# Reading a minibinder's interface with a Rieske domain

The starting design is a 68-residue minibinder with three helices and a long loop, set against a Rieske domain-containing protein.

Target sequence: MITESTWTNIGPVSNYPLNLGSCVKVGGKQIAIFNLPTEQKWYAVQNFNPQNQRMVLSRGLTGDADGVPIVICPLHKYRYSLETGECFTESTYSLETFPIKVDGDSLVIEA

Starting binder: QSLWEQFQKELEAAGDSQKAMQRVVNKYKKKIPGIRYNPKGHYPNLSKADLKEQKEIDKEELKDPLNQ

This is the structural model for those sequences.
């Protein structure tokens, strides 16, 4: 990869409020976006929960369990790491994660 | 640690009820920092057509589809 790594601009940071999970569509993928205030970090994971086959993770419960940022799917309560995509409830599932960062006033994602 | 286990157990007991889940979240949110729950979708970067499609999907996802 000599070509520059490309980050997709997904709009102003102000479109992504701290107390909400958000869902965007990039390259045909639904991506769940979270800003966890206790971590002051942004996370991006697939919106699709492989356990229940639903596009639902952006509406999940989020928190910081002993320094681990997690999302809990609201249907069957499966827990996933926002950092790694690892499922803590059943190890056969995982989520794709995406690099995400603030660039100026915008949020950018490498999907 | 035990507080997270207690929270998780009560979330599981709430089942698919969004009202019950919100009650559990409200009970624990002062005890466990950073807990957030918003069952409504937020779609800041969708076209008009994609948003219409997503709203139809959300209606299906909000029906309690796993209570069979």
């Amino acid at each position: 990869m000599i070509t520059e790594s490309t980050w997709t601009n997904i709009g102003p940071v102000s479109n992504y409020p701290l107390n909400l999970g958000s869902c965007v569509k990039v390259g045909g993928k639904q991506i769940a976006i979270f800003n966890l205030p206790t971590e002051q970090k942004w996370y991006a994971v697939q919106n699709f929960n492989p356990q229940n086959q639903r596009m639902v993770l952006s509406r999940g419960l989020t928190g910081d369990a002993d320094g681990v940022p997690i999302v809990i799917c609201p249907l069957h309560k499966y827990r996933y790491s926002l950092e790694t995509g690892e499922c803590f409830t059943e190890s056969t599932y995982s989520l794709e994660t995406f690099p995400i960062k603030v660039d100026g006033d915008s949020l950018v994602i490498e999907a | 640690q035990s507080l997270w286990e207690q929270f998780q157990k009560e979330l599981e007991a709430a089942g698919d009820s969004q009202k019950a889940m919100q009650r559990v979240v409200n009970k624990y949110k002062k005890k466990i920092p950073g807990i957030r729950y918003n069952p409504k979708g937020h779609y800041p970067n969708l076209s008009k057509a994609d948003l219409k499609e997503q709203k139809e999907i959300d209606k299906e996802e909000l029906k309690d589809p796993l209570n069979q």

Helices 1 and 2 rest on a target surface that includes Leu61, Ile70 and Lys77. The long loop pairs its backbone with target Thr62 and Cys23, and helix 3 offers acidic side chains to target Lys25 and Arg59. Every structure and outcome here is a computational prediction, untested in the laboratory.

Each variant is built on the baseline, the best design so far, and compared with it. Substitutions are always in the binder and carry forward only when a variant becomes the baseline.

## Helices 1 and 2 and the long loop

Asparagine in place of Ile35 is predicted to destabilize the complex. The isoleucine only grazes target Thr62, and the variant cannot be placed reliably on the target. So faint a contact does not explain the loss, though the nonpolar side chain may help organize the loop.

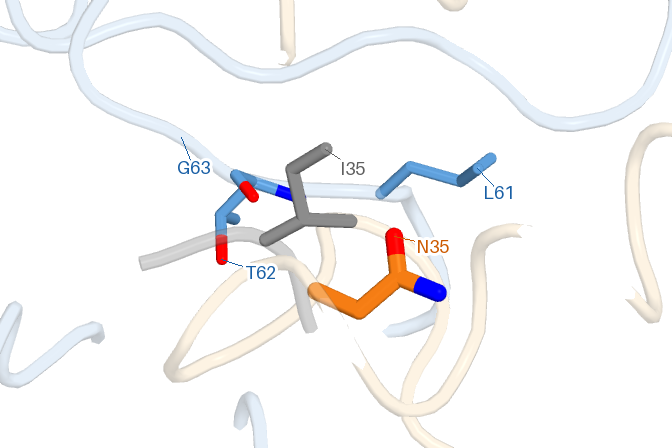
Asparagine (orange) in place of Ile35 (gray), overlaid on the baseline pose, with target Leu61, Thr62 and Gly63 in blue. In every panel, a dashed line is a polar contact in that particular model; only those that persist from model to model count as bonds in the text.

With valine in place of Met21 and serine in place of Tyr37, computed binding goes down sharply. In the baseline, Met21 of helix 2 lies against target Pro74 and Lys77, and Tyr37 of the loop against target Leu61 and Pro74. The variant has no dependable pose. Smaller side chains probably leave this patch poorly covered, but neither substitution can be blamed alone.

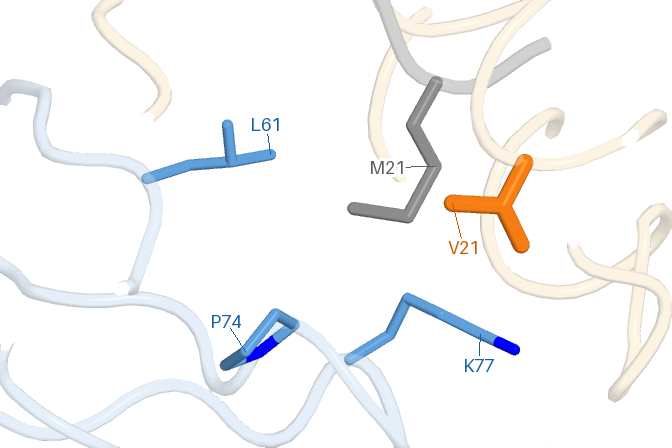
Valine in place of Met21, with target Leu61, Pro74 and Lys77.

Glutamine in place of Tyr43 gives a poorer predicted binder. The loop tyrosine rests on target Cys23, and without it the binder's placement is uncertain. A flexible polar side chain may be an inadequate replacement for a broad ring.

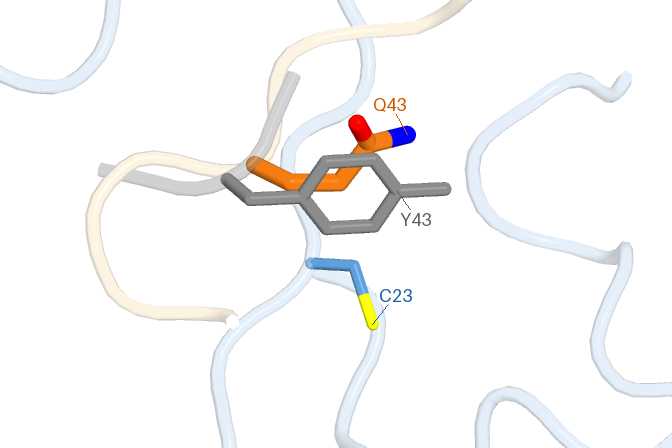
Glutamine in place of Tyr43, with target Cys23.

Tyrosine in place of Trp4, together with alanine in place of Pro33, is predicted to be deleterious. From helix 1, Trp4 covers target Gly63, Asp64, Ala65 and Ile70, whereas the loop's Pro33 just brushes target Asp64. No clear pose emerges. Losing the large indole ring is the likelier cause, although the proline's rigidity could also matter.

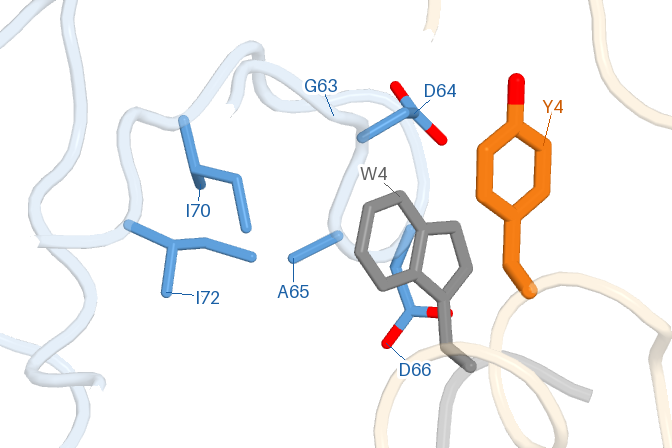
Tyrosine in place of Trp4, with target Gly63 through Asp66, Ile70 and Ile72.

Aspartate in place of Glu12 is predicted to stabilize the complex, and this variant becomes the baseline. The helix 1 glutamate leans on target Lys77, while the shorter aspartate forms a salt bridge with target Arg79. Binder Gln8 moves its hydrogen bond from the target's Lys77 backbone to Arg79, and binder Asp16 gains contacts with target Leu75 and His76. This rearrangement may outweigh some lost packing at binder Trp4.

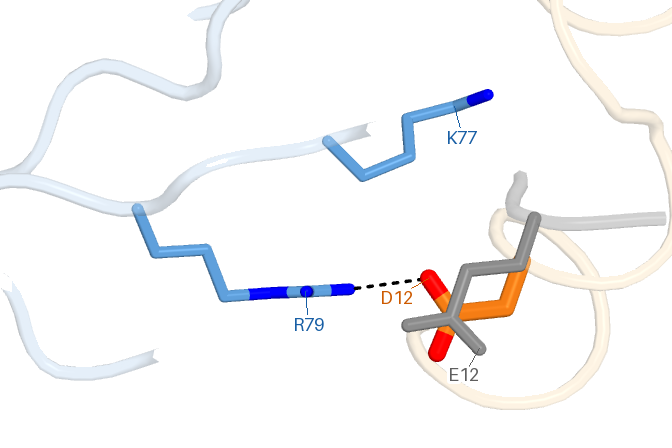
Aspartate in place of Glu12, with target Lys77 and Arg79.

## The long loop and the C-terminal tail

Serine in place of Tyr43 and lysine in place of Pro44 are predicted to destabilize the complex severely. The original pair lies along a target strand, the tyrosine on Cys23 and the proline on Ser22, Val24 and nearby Tyr16. The variant finds no convincing position. Ring packing and backbone stiffness may both be lost, though their shares cannot be separated.

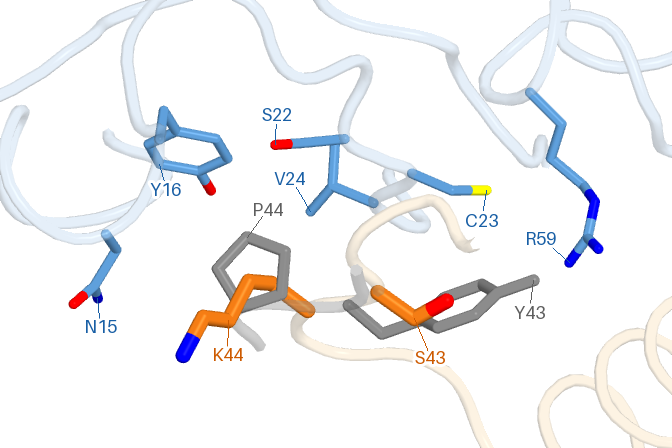
Serine in place of Tyr43 and lysine in place of Pro44, with target residues including Tyr16, Ser22, Cys23 and Val24.

Serines in place of Asn38 and Asn67 are predicted to be neutral, so the baseline stands. Ser38 preserves the loop's packing against target Leu20 and adds a hydrogen bond to the backbone of target Gly21. In the tail, Ser67 gives up a marginal contact with target His76, and neighboring contacts also lapse. The gains and losses may cancel.

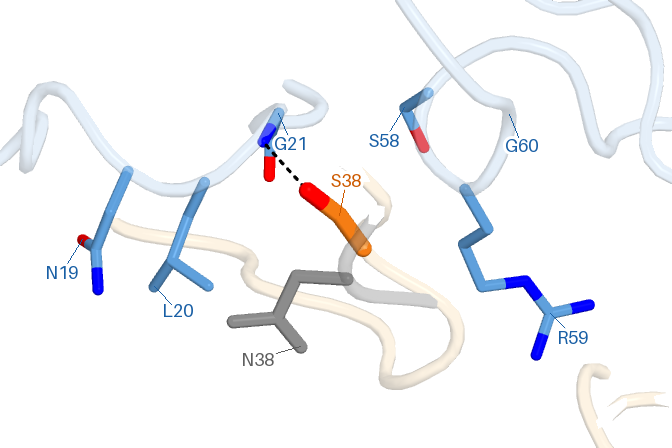
Serine in place of Asn38, with target Asn19 through Gly21 and Ser58 through Gly60.

Glutamate in place of Gly34 makes a far poorer predicted binder. This loop glycine skims target Thr38, Thr62 and Gly63, and the variant's pose is unresolved. Glycine fits tight spaces and permits unusual backbone angles, and either property could matter here.

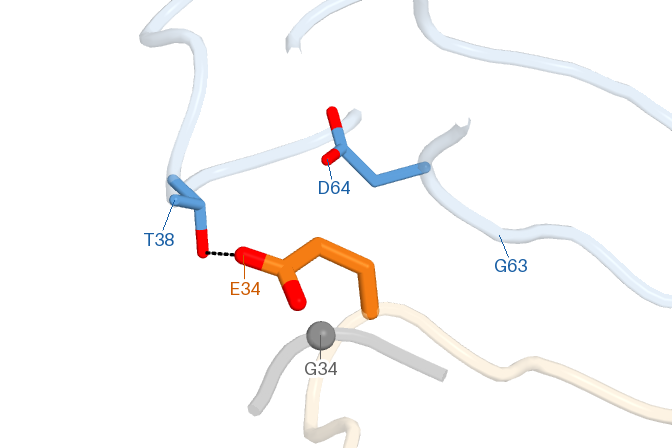
Glutamate in place of Gly34, with target Thr38, Gly63 and Asp64.

Glutamate in place of Pro65 leaves computed binding about level and is not kept. The tail proline sits against target Arg54, while the glutamate finds no lasting partner. Elsewhere, binder Asp50 gains a salt bridge to target Lys25 as binder Asp12 loses its own to target Arg79. The proline's contact appears dispensable.

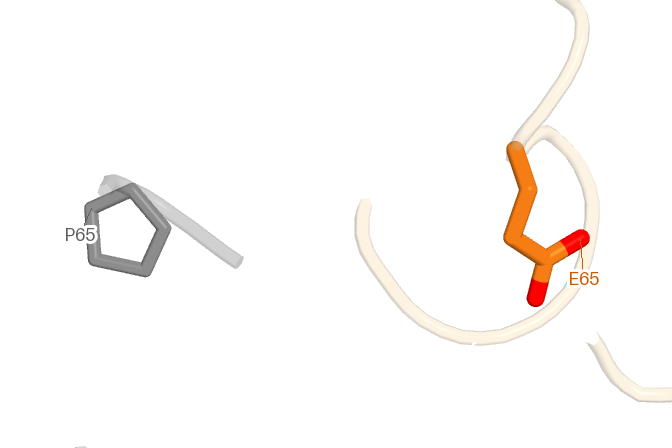
Glutamate in place of Pro65, with the baseline overlaid on the variant's pose and no target residue near enough to draw.

## Around the target's Leu61 and Arg59

Valine in place of Phe7, combined with serine in place of Arg36, is predicted to be beneficial, and both enter the baseline. In helix 1, position 7 trades a glancing contact with target Leu61 for one with Ile72. Ser36 retains the backbone pairing with target Thr62, and also meets target Asn19 and hydrogen bonds to its backbone. Binder Leu3 and Trp4 gain packing, while the Asp12 salt bridge disappears. Smaller side chains may let the binder settle closer, but neither earns separate credit.

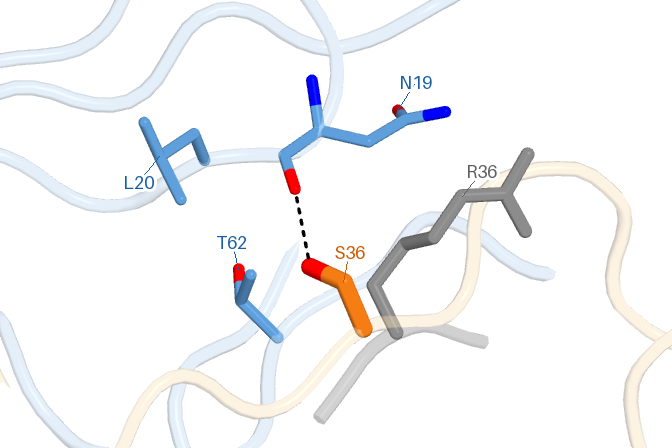
Serine in place of Arg36, with target Asn19, Leu20 and Thr62.

With asparagine in place of Leu11, computed binding goes down. The helix 1 leucine touches target Leu61, Ile72 and Lys77, but asparagine keeps only the lysine. Its polar amide is probably a poor match for the two hydrophobic side chains.

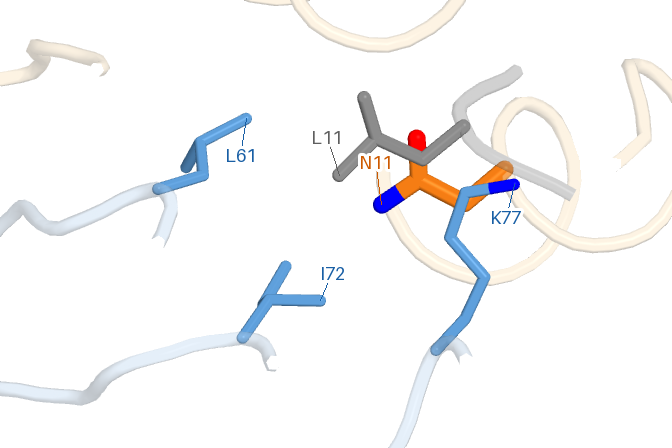
Asparagine in place of Leu11, with target Leu61, Ile72 and Lys77.

Proline in place of Asn45 and isoleucine in place of Glu61 together give a poorer predicted binder. Loop position 45 loses its contact with target Val24. In helix 3, the glutamate's packing against target Arg54 and salt bridge to Arg59 give way to isoleucine packing against target Val56 and Arg59. This variant alone cannot show which change is costly.

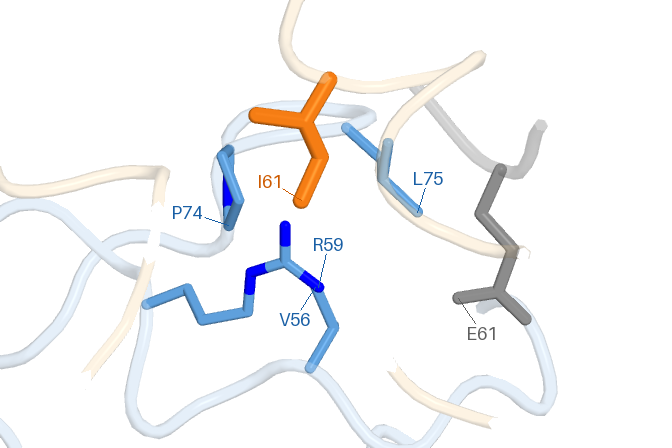
Isoleucine in place of Glu61, with the baseline overlaid on the variant's pose beside target Val56, Arg59, Pro74 and Leu75.

Isoleucine in place of Glu61, on its own, is predicted to stabilize the complex and joins the baseline. The salt bridge is again lost, but the isoleucine meets target Val56, Arg59 and Pro74, and binder Tyr37 gains contact with target Gly60 and Pro74. Nonpolar packing seems to suit this spot better than a charge pair. The comparison also implicates Pro45 in the preceding loss, perhaps because proline constrains the backbone and cannot donate a hydrogen bond.

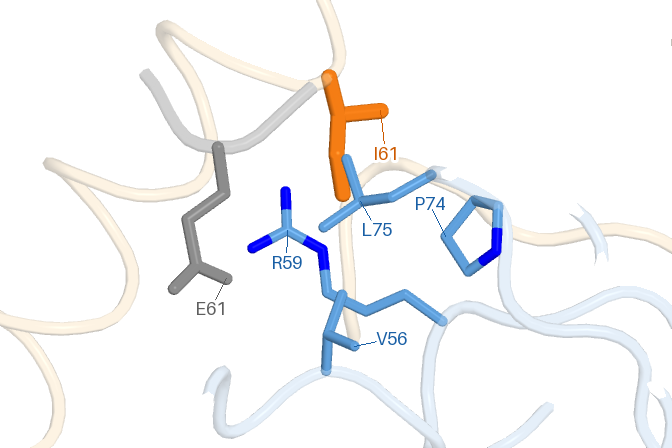
Isoleucine alone in place of Glu61, with the baseline overlaid on the variant's pose beside target Val56, Arg59, Pro74 and Leu75.

## The target strands facing the loop and helix 1

Tyrosine in place of Gly34 is predicted to be strongly deleterious. Where glycine makes only light contact, tyrosine presses against target Pro37, Thr38, Gly63 and Asp64, and its backbone hydrogen bonds to target Thr62. Meanwhile, binder Leu3 loses target Ala65 and binder Trp4 loses target Val68. Since glutamate also fares badly here, a bulky side chain may disturb how the loop and helix 1 sit, whatever contacts it adds.

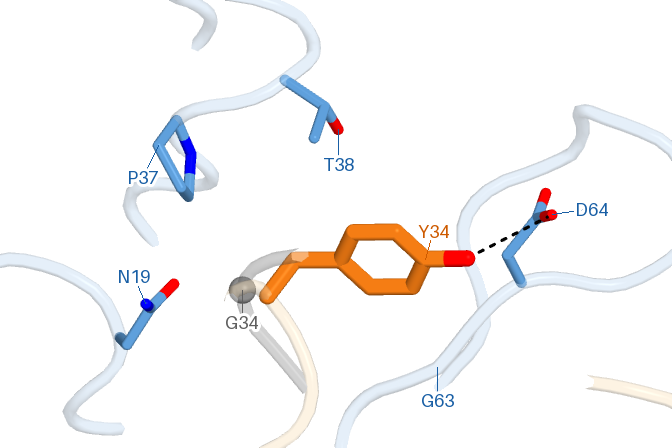
Tyrosine in place of Gly34, with target Asn19, Pro37, Thr38, Gly63 and Asp64.

Tryptophan in place of Leu46 is predicted to be neutral, and leucine stays. The loop leucine lies along target Cys23, Val24 and Lys25. Tryptophan exchanges target Val24 for Gln30 and hydrogen bonds to the target's Cys23 backbone. Contacts also shift around target Leu61 and Lys77, possibly offsetting any local gain.

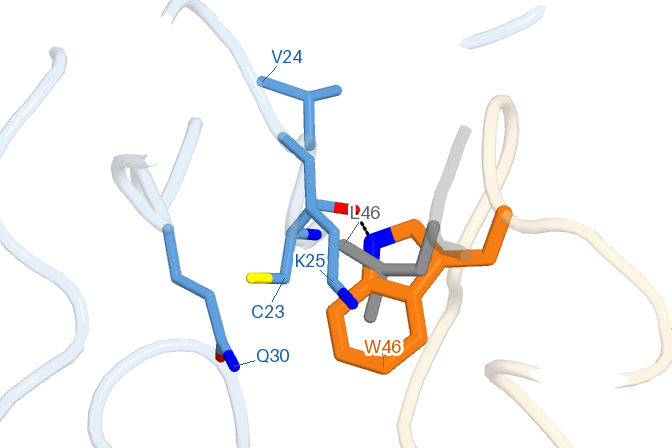
Tryptophan in place of Leu46, with target Cys23, Val24, Lys25 and Gln30.

Glutamate in place of Gln8 sends computed binding down steeply. The helix 1 glutamine hydrogen bonds to target Arg79 and the backbone of target Lys77. Glutamate forms a salt bridge with the arginine but loses the backbone bond, and binder Leu3 and Trp4 shed some contacts. A likely reason is that an amide can donate a hydrogen bond to a backbone carbonyl, which a carboxylate cannot do.

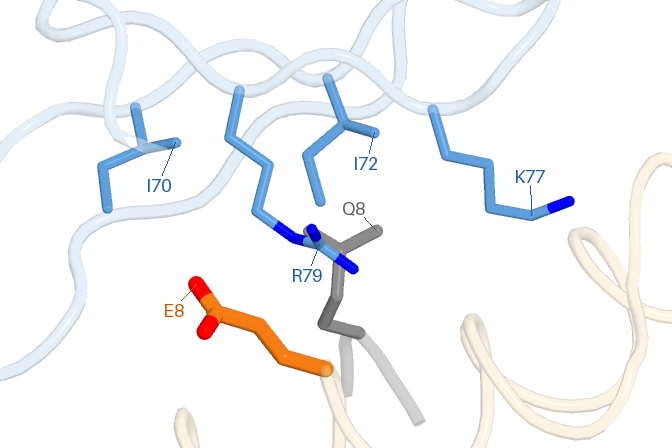
Glutamate in place of Gln8, with target Ile70, Ile72, Lys77 and Arg79.

Leucine in place of His42, along with isoleucine in place of Asn45, yields a much poorer predicted binder. His42 rests on target Leu20 and Ser22 and hydrogen bonds to the target's Asn15 backbone, while Asn45 touches target Val24. Their backbones also pair with target Cys23 and Lys25, respectively. The variant has no trustworthy pose. The nonpolar replacements may unsettle this pairing, but either could be responsible.

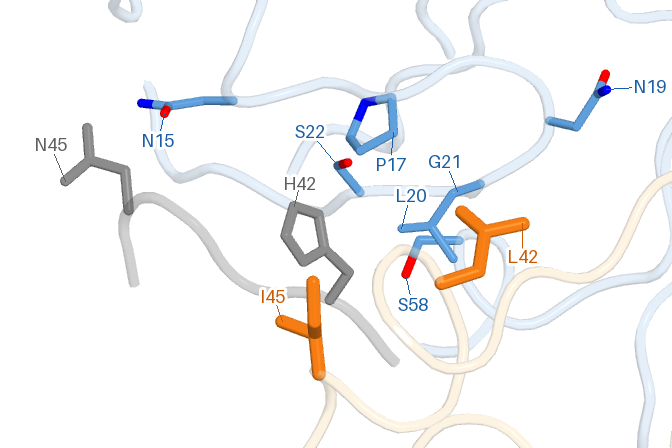
Leucine in place of His42 and isoleucine in place of Asn45, overlaid on the baseline pose, with target residues including Asn15, Leu20 and Ser22.

Methionine in place of Leu11 gives a better predicted binder and is carried forward. In this baseline, leucine contacts target Leu61 and Ile72. Methionine keeps both and reaches target Lys77, while binder Val7 gains packing against target Leu61. Its longer, flexible chain plausibly adds reach while preserving the nonpolar character that asparagine lacks.

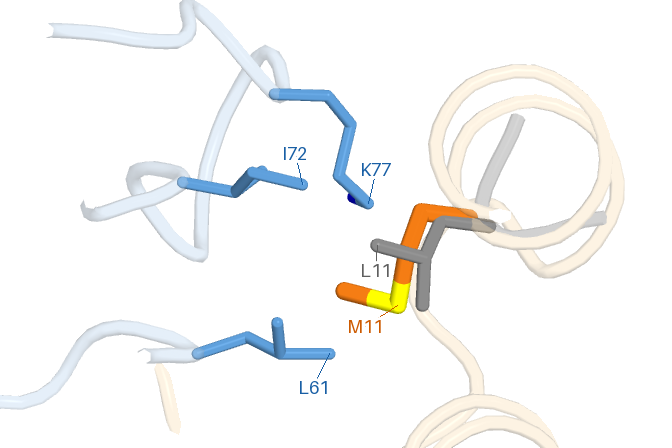
Methionine in place of Leu11, with target Leu61, Ile72 and Lys77.

## The whole interface

That variant is the best overall and a far better predicted binder than the start. It carries valine in place of Phe7, methionine in place of Leu11, aspartate in place of Glu12, serine in place of Arg36 and isoleucine in place of Glu61.

Final binder: QSLWEQVQKEMDAAGDSQKAMQRVVNKYKKKIPGISYNPKGHYPNLSKADLKEQKEIDKEILKDPLNQ

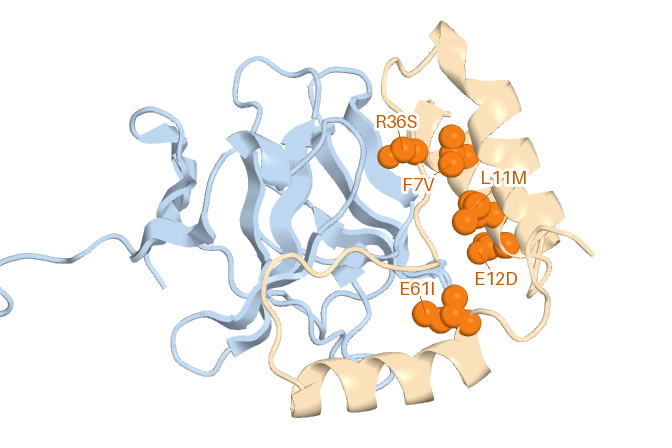
The final complex, with the target in pale blue, the binder in pale orange and side chains that differ from the start as orange spheres.

On helix 1, the predictions favor a long nonpolar side chain at position 11, over target Leu61 and Ile72, and an amide at position 8 that can bond to the target's Lys77 backbone. Aspartate is preferred to glutamate at position 12, although its salt bridge does not persist. On helix 3, they favor isoleucine at position 61, which ends up against target Arg59, Pro74 and Leu75. Binder Asp50, Asp58 and Glu60 pair with target Lys25, Arg59 and Arg54, respectively, but their importance is untested.

In the loop, the predictions favor glycine at position 34, an aromatic ring at position 43, and intact backbone pairing with target Thr62, Cys23 and Lys25. Paired substitutions give less direct support for keeping the binder's broad Trp4, its packing residues Met21, Tyr37 and Pro44, its hydrogen-bonding His42 and Asn45, and the small Val7 and Ser36 together. Binder positions 38, 46, 65 and 67 tolerate the changes tried.

The predictions argue against bulk at binder position 34, a small polar side chain at 11, a negative charge at 8, loss of the ring at 43 and proline at 45. An added salt bridge or a larger side chain should be weighed against what the rest of the interface gives up to accommodate it.